Scientist: The site on this MarR family transcriptional regulator from Halobacteriales mixes small, greasy residues with charged ones, and glycines leave stretches of backbone exposed. How does a binder cover such a surface while satisfying its polar groups? The binder here is a 94-residue minibinder.

The target sequence is: MSANSKRSDWDSVESLDWMLSVDDRLLTYFGKHGPGLCPEAAGMLGLHVSFAEKRCETLCDHGFLRKCNTRYHLTDIGQQYLDTDE

The starting binder is: NSDKKVLLSVYEDGKLVEELEISLKEAIEIAKEVIEKSKGGIIIFIQPTEPDYDKGYIMSVAKIRFRENGNSYSVFIKRDENNEIVGILILKLQ

Modelled complex:
């Protein structure tokens, strides 16, 4: 799946050049399983945990996730991103 | 391989409580101690010190499950093309 094709409408609001393909997997994980822990997602997705933490923080910085205590929540912006380009 | 450094990361109830760059042997010994002493949910990563940012992930190759003293344990082991251990993931669930 190409991240660029999925973001055609989104590009009119914000550039997504910073996104990696793994970010789609993380957002999908939290959308499917609900709010959760980054190390749990990393384990389930087979990601290096340090890398997953950096991606989760980056996704939070751009508003795709929101961290509450230790759990990451998919935001409305994150869900809208996953729903676009389909 | 026993002299090669790995990154040990220990999460207790979702919080990082230990992070060390040490030998695989030492990481395994610490992991055993943490699992024996912990009261909460434990996630332990023993992984390369540097992730492969070009690929963005480390794939799990093997899975071992067992129960002991009322706890459920899951162990995932990743091996490279030479059958050498390059990663271990341990989950302790209550």
């Amino acid at each position: 799946m190409s991240a660029n094709s999925k973001r055609s409408d989104w590009d009119s609001v914000e550039s997504l050049d910073w996104m990696l393909s793994v970010d789609d997997r993380l957002l999908t994980y939290f959308g499917k399983h609900g709010p959760g822990l980054c190390p749990e997602a990393a384990g389930m997705l087979g990601l290096h945990v340090s890398f997953a933490e950096k991606r989760c923080e980056t996704l939070c910085d751009h508003g795709f996730l929101r961290k509450c205590n230790t759990r990451y929540h998919l935001t409305d912006i994150g869900q809208q991103y996953l729903d676009t380009d389909e | 391989n026993s002299d090669k450094k790995v990154l040990l990361s220990v999460y207790e109830d979702g919080k990082l409580v230990e992070e060390l760059e040490i030998s695989l042997k030492e990481a395994i010994e610490i992991a055993k101690e943490v699992i024996e002493k912990s009261k909460g949910g434990i996630i332990i990563f023993i992984q390369p010190t540097e992730p492969d940012y070009d690929k963005g992930y480390i794939m799990s190759v093997a899975k071992i499950r067992f129960r002991e003293n009322g706890n459920s344990y899951s162990v995932f082991i990743k091996r490279d093309e030479n059958n050498e251990i390059v990663g271990i993931l341990i989950l302790k669930l209550q």

Colleague: The structures and binding effects that follow are all computed, and none is a laboratory measurement. Initially, the binder's strands lie against target P39, E40, A42, G43 and V49, while a loop meets target G46 to F51. Each mutant is compared with the parent, the best design so far.

Scientist: Binder loop residue P51 rests on target H48 and F51, and L89, in strand 6, on target G43. Does P51->S with L89->F help or hurt?

Colleague: It is predicted to hurt badly. No reliable pose emerges. Serine may loosen the loop, or phenylalanine may crowd the surface; this pair cannot tell us which.

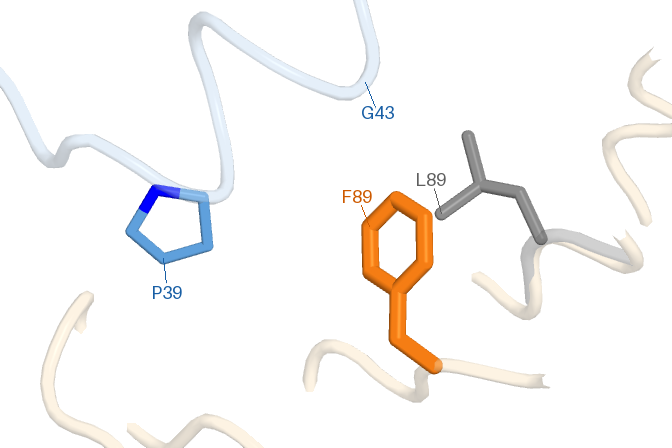
L89->F overlaid on the parent's pose near target P39 and G43, with the old side chain gray, the new one orange and target residues blue. Only one of the repeated predictions is pictured each time, with dashes for its possible hydrogen bonds; the text goes by what most predictions agree on, which may be fewer bonds.

Scientist: Binder E19, in strand 2, grazes target S50, and loop residue Y53 lies against target F51. What do E19->I and Y53->T do to complex formation?

Colleague: Complex formation is predicted to be disfavoured, and the binder's placement becomes uncertain. Losing the aromatic partner of target F51 is a plausible cause, though E19->I may contribute.

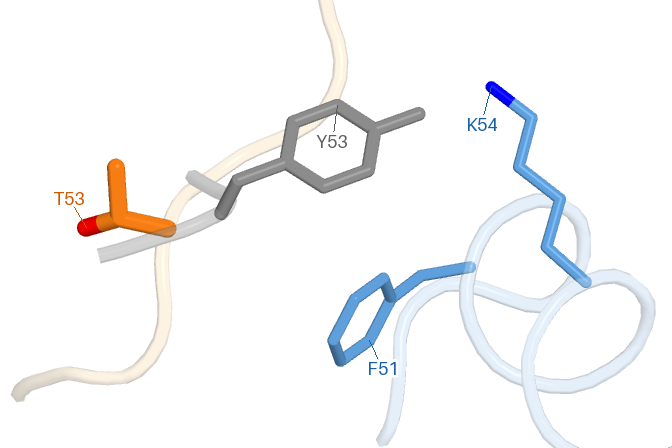
Y53->T overlaid on the parent's pose, with target F51 and K54.

Scientist: G56, in the binder's loop, only brushes target V22, L47 and F51. How does G56->A alter recognition?

Colleague: Predicted recognition is essentially unchanged, so the parent stays. Alanine skims target G46 and L47; a methyl group seems to fit without adding useful contact.

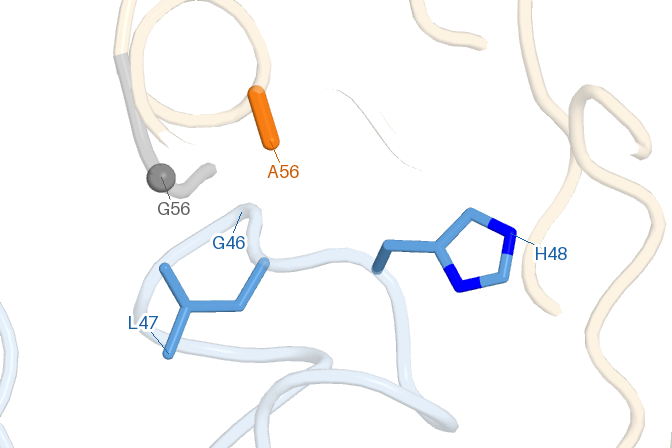
G56->A near target G46, L47 and H48, with the old binder overlaid on the new pose.

Scientist: Neither binder I42, in strand 3, nor K78, in strand 5, holds a steady contact. How does I42->L with K78->Y rank against the parent?

Colleague: Above it in predicted binding, so both mutations carry forward. Y78 hydrogen-bonds to the backbone of target G43 and lies on G46, while binder K15 leaves target T70. L42 still makes no lasting contact. Tyrosine is the likelier contributor, since glycine lets a ring approach the backbone, but it is not tested alone.

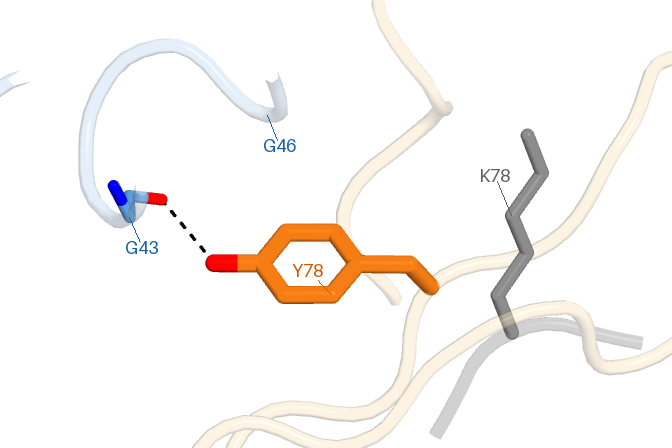
K78->Y with target G43 and G46.

Scientist: Binder F45, in strand 3, covers target P39, A42, G43 and V49, while loop residue D54 has no stable partner. Does F45->L with D54->E compromise recognition?

Colleague: Yes, in the prediction. Leucine keeps only P39 and V49, and E54 finds no partner. The pose shifts: binder I43 trades target E40 for L37, and Y57 gains target L47, but binder Y11 loses target V49 and its hydrogen bond to E53. Leucine may be too small to fill this patch.

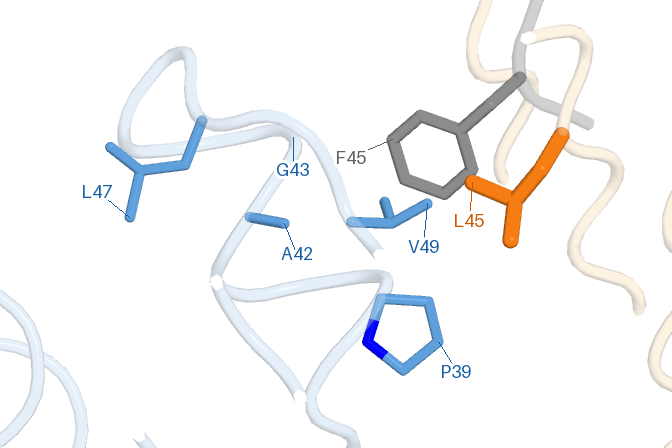
F45->L with target P39, A42, G43, L47 and V49.

Scientist: In the binder's loop, Y53 contacts target F51, and Y57 lightly touches target G46 and H48. Do Y53->N and Y57->D help or hurt?

Colleague: They are predicted to hurt. D57 forms a salt bridge with target R25, but N53 hardly reaches F51, and binder Y11 loses its bond to target E53. An exposed ion pair competes with water and probably cannot repay those losses.

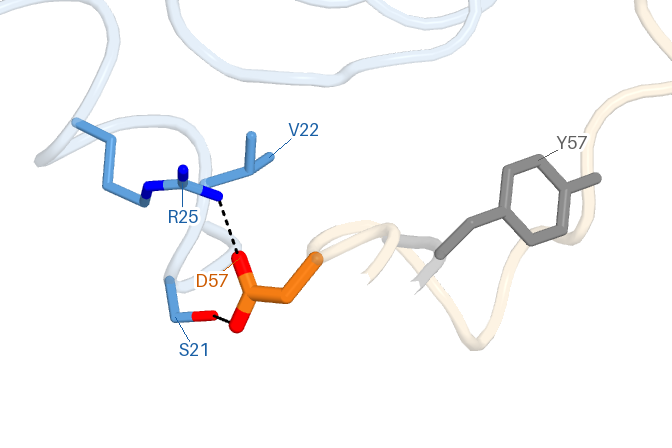
Y57->D near target S21, V22 and R25, with the old binder overlaid on the new pose.

Scientist: Binder Q47, in strand 3, hydrogen-bonds to the backbone of target L47 and V49 and rests on H48. What happens to complex formation with Q47->I plus Y57->F, at that lightly touching tyrosine?

Colleague: It is predicted to be strongly disfavoured, with no dependable pose. Isoleucine cannot replace the amide's hydrogen bonds, which makes it the main suspect, although Y57 also loses its hydroxyl.

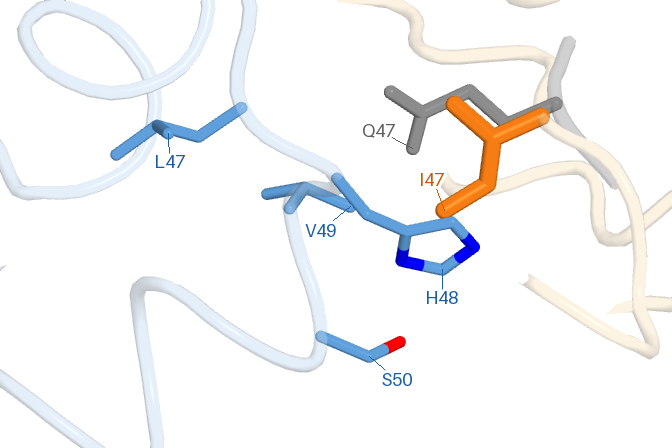
Q47->I overlaid on the parent's pose, with target L47, H48, V49 and S50.

Scientist: The backbone of binder loop residue P48 hydrogen-bonds to target H48, and nearby K55 makes no steady contact. How do P48->E and K55->Y alter recognition?

Colleague: Predicted recognition worsens sharply, and the binder finds no convincing placement. Proline restricts the backbone and may hold it ready for that bond, though either mutation could be responsible.

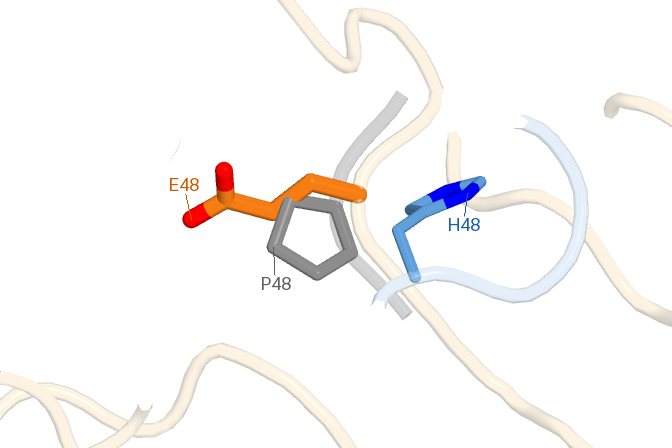
P48->E with target H48.

Scientist: Binder Y11, in strand 1, touches target P39 and V49 and hydrogen-bonds to E53. I43, in strand 3, sits on target P39 and E40. Where does Y11->F with I43->L rank?

Colleague: Below the parent in predicted binding. F11 keeps the packing but has no hydroxyl for E53, and L43 retains only P39. Binder Y57 picks up target L47, apparently too little to compensate. Both losses may matter.

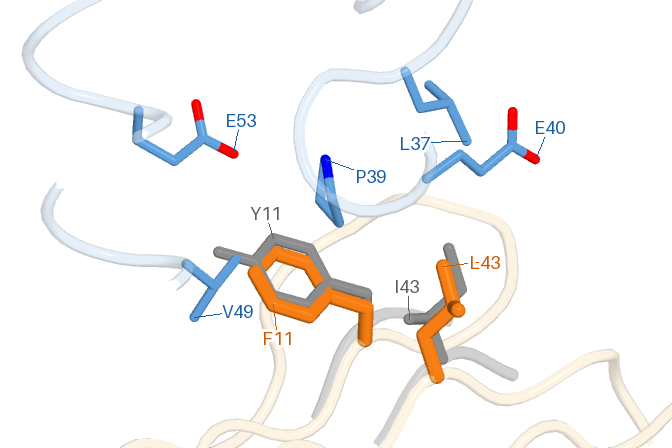
Y11->F and I43->L with target L37, P39, E40, V49 and E53.

Scientist: Back to binder Q47, with its bonds to the backbone of target L47 and V49. Does Q47->Y alone compromise recognition?

Colleague: Yes, severely, according to the prediction, and no trustworthy pose remains. Glutamine's slim amide can donate and accept hydrogen bonds together. A hydroxyl on a bulky ring presumably cannot reproduce that geometry.

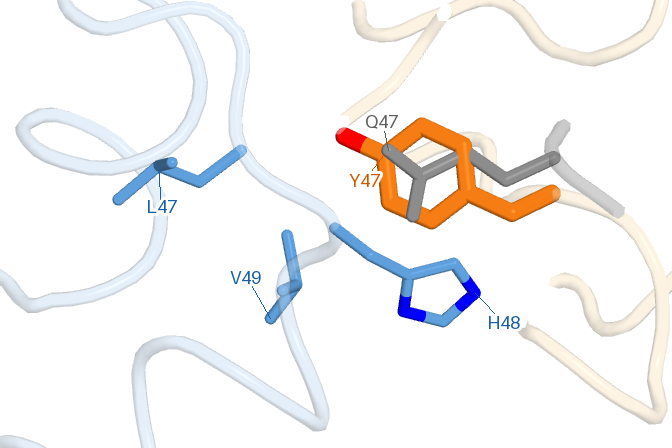
Q47->Y with target L47, H48 and V49.

Scientist: And binder P48, whose backbone bonds to target H48: does P48->A alone help or hurt?

Colleague: It is predicted to hurt greatly, leaving the pose unresolved. Alanine has the same backbone carbonyl and adds neither bulk nor charge, so the proline ring probably matters by shaping the loop.

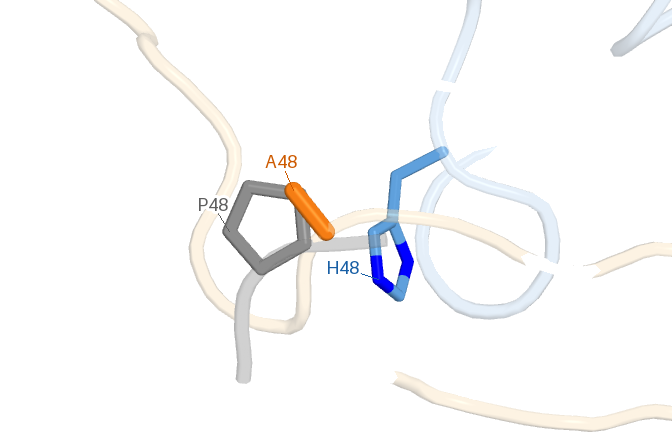
P48->A with target H48.

Scientist: Binder G14, in a loop, grazes target L37, and K55 has no regular partner. What do you expect of complex formation with G14->Y and K55->V?

Colleague: It is predicted to be heavily disfavoured, with no credible pose. The parent's sparse contacts here don't explain that. Perhaps the turn needs glycine's backbone freedom, or branched valine strains the other loop.

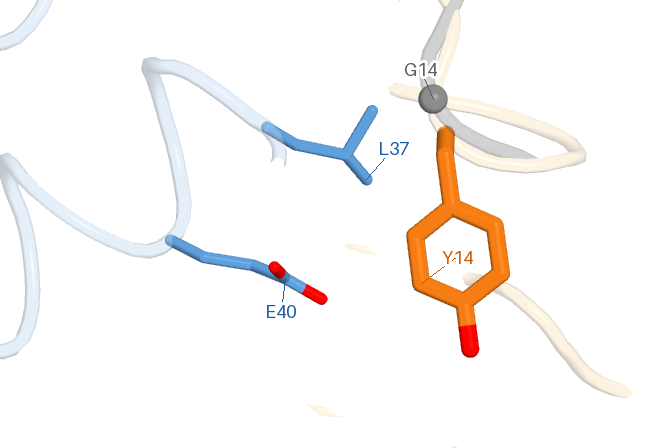
G14->Y overlaid on the parent's pose, with target L37 and E40.

Scientist: Binder Y53 lies on target F51, and G56 just brushes target L47. How do Y53->F and G56->D alter recognition?

Colleague: Predicted recognition worsens. F53 still meets F51, D56 makes no steady contact, and binder Y11 again loses its bond to target E53. An unpaired charge beside a greasy leucine may be costly, but the missing hydroxyl at 53 could also count.

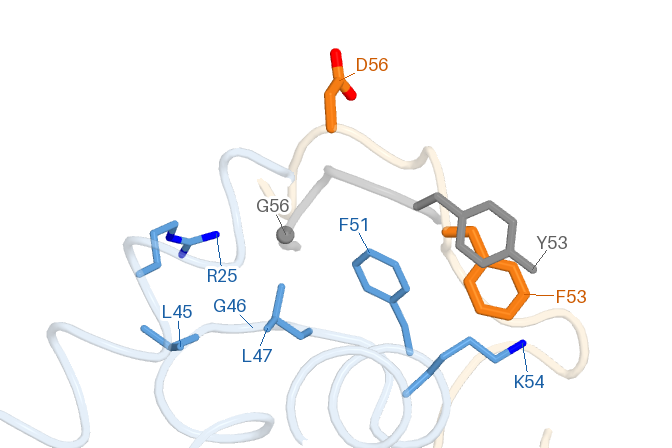
Y53->F and G56->D with target R25, L45, G46, L47, F51 and K54.

Scientist: Binder L89 rests on target G43. How does L89->F rank by itself?

Colleague: Far above the parent in predicted binding, and it is kept. F89 covers target G43 and M44, binder F76 now reaches M44 too, and Y78 gains a hydrogen bond to the backbone of target G46. The broad ring seems to complete an aromatic cluster over this helix. That casts suspicion on P51->S in the earlier pair, although the parent then lacked Y78.

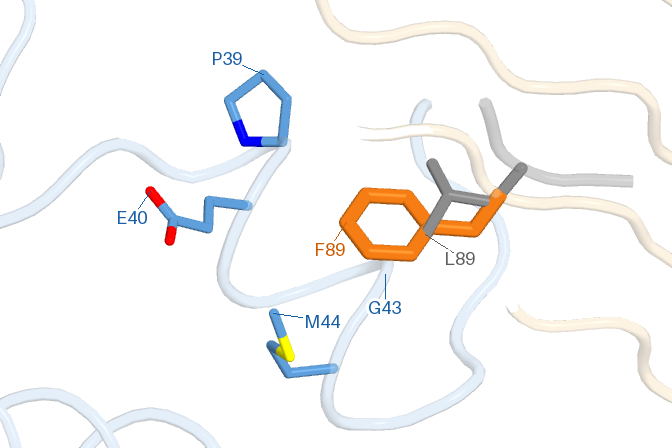
L89->F with target P39, E40, G43 and M44.

Scientist: In this parent, neither binder G56 nor G87, in strand 6, touches the target steadily. Does G56->F with G87->T compromise recognition?

Colleague: No, predicted recognition improves, and this becomes the parent. F56 spreads across target G46, L47 and H48, though binder Y78 gives up its bond to G46. The ring probably buries surface that alanine and aspartate could not. T87 makes no stable contact, but threonine suits strands and may steady the fold, so the credit remains shared.

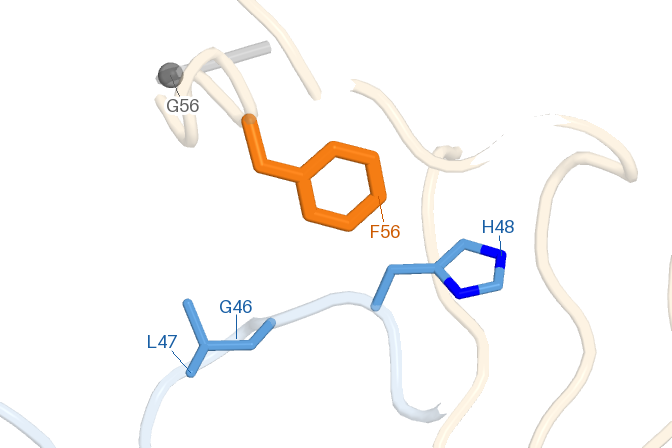
G56->F with target G46, L47 and H48.

Scientist: Binder loop residue D13 skims target T70. Y78 now bonds to the backbone of target G43 and M44 and lies on G46. Do D13->Q and Y78->K help or hurt?

Colleague: They are predicted to hurt considerably. Yet K78 makes the same contacts and Q13 still skims T70, while binder F56 swaps target H48 for R25. The contacts hardly explain so large a drop. Flexible, charged lysine may pay more than tyrosine to settle there, though D13->Q is not excluded.

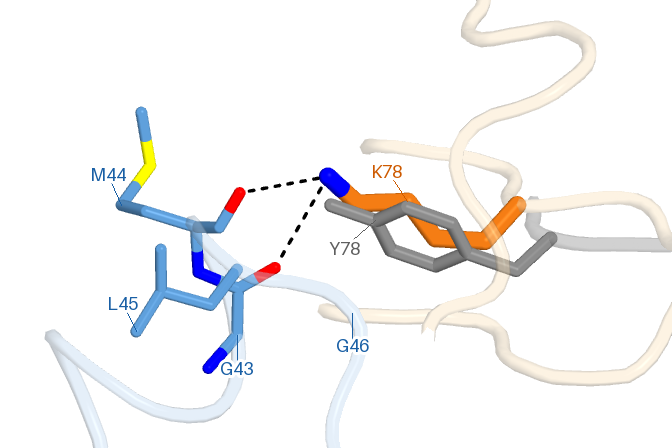
Y78->K with target G43, M44, L45 and G46.

Scientist: Binder K15, in strand 2, is back against target T70. What does K15->A do to complex formation?

Colleague: It is predicted to leave it about the same, so lysine stays. The T70 contact disappears and binder I58 gains one with target G46. This edge contact seems dispensable.

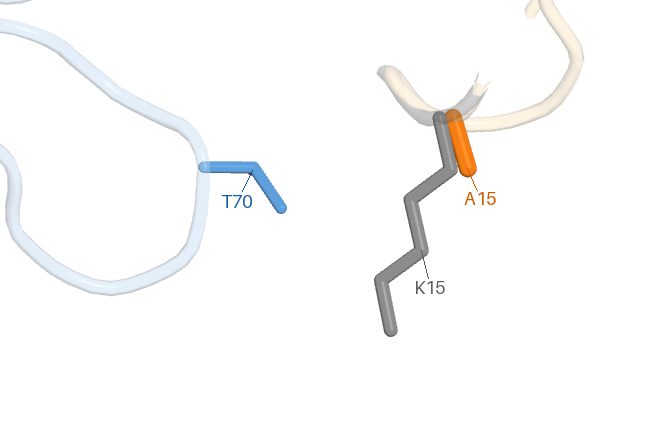
K15->A with target T70.

Scientist: Binder P51 now rests on target H48 alone. How does P51->H alter recognition?

Colleague: Predicted recognition barely changes, and the parent is retained. Histidine also lies against H48, so another ring can apparently serve here.

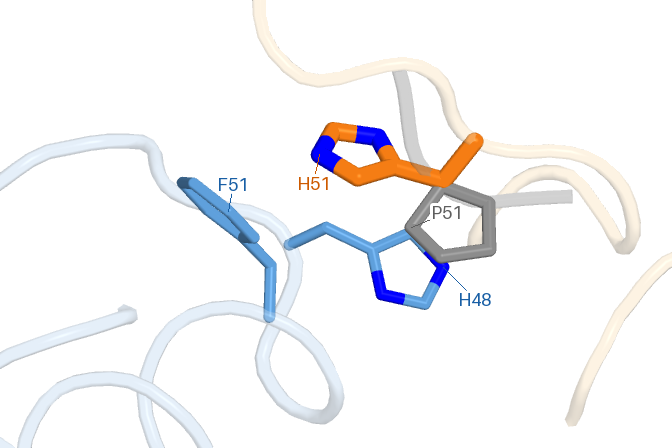
P51->H with target H48 and F51.

Scientist: Which design comes out best, and what does this target want?

Colleague: The best carries I42->L, G56->F, K78->Y, G87->T and L89->F. Its predicted binding is far better than the starting binder's, with a confidently modelled interface.

Its sequence is: NSDKKVLLSVYEDGKLVEELEISLKEAIEIAKEVIEKSKGGLIIFIQPTEPDYDKFYIMSVAKIRFRENGNSYSVFIYRDENNEIVTIFILKLQ

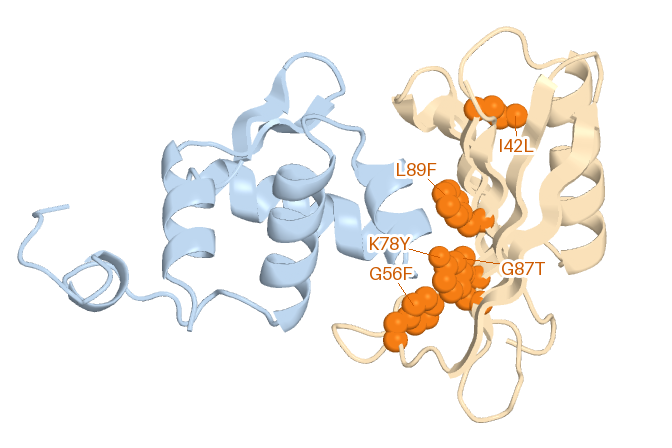
The final complex, with the target pale blue, the binder pale orange and side chains that differ from the start as orange spheres.

The predictions favour aromatic rings over the target's glycine-rich stretch: binder F89, Y78 and F76 around target G43, M44 and G46, and F56 along target G46 to H48. They also favour keeping binder F45 and I43 around target P39, and Y53 on target F51. The polar anchors are binder Q47's amide against the target backbone, P48's backbone against target H48, and Y11's hydroxyl against target E53.

Single mutations give the clearest support for phenylalanine at binder position 89, glutamine at 47 and proline at 48, and show some latitude at 15 and 51. The paired mutations suggest avoiding smaller side chains at 45 and 53, charge at 56 and 78, and the combination of bulk at 14 with branching at 55.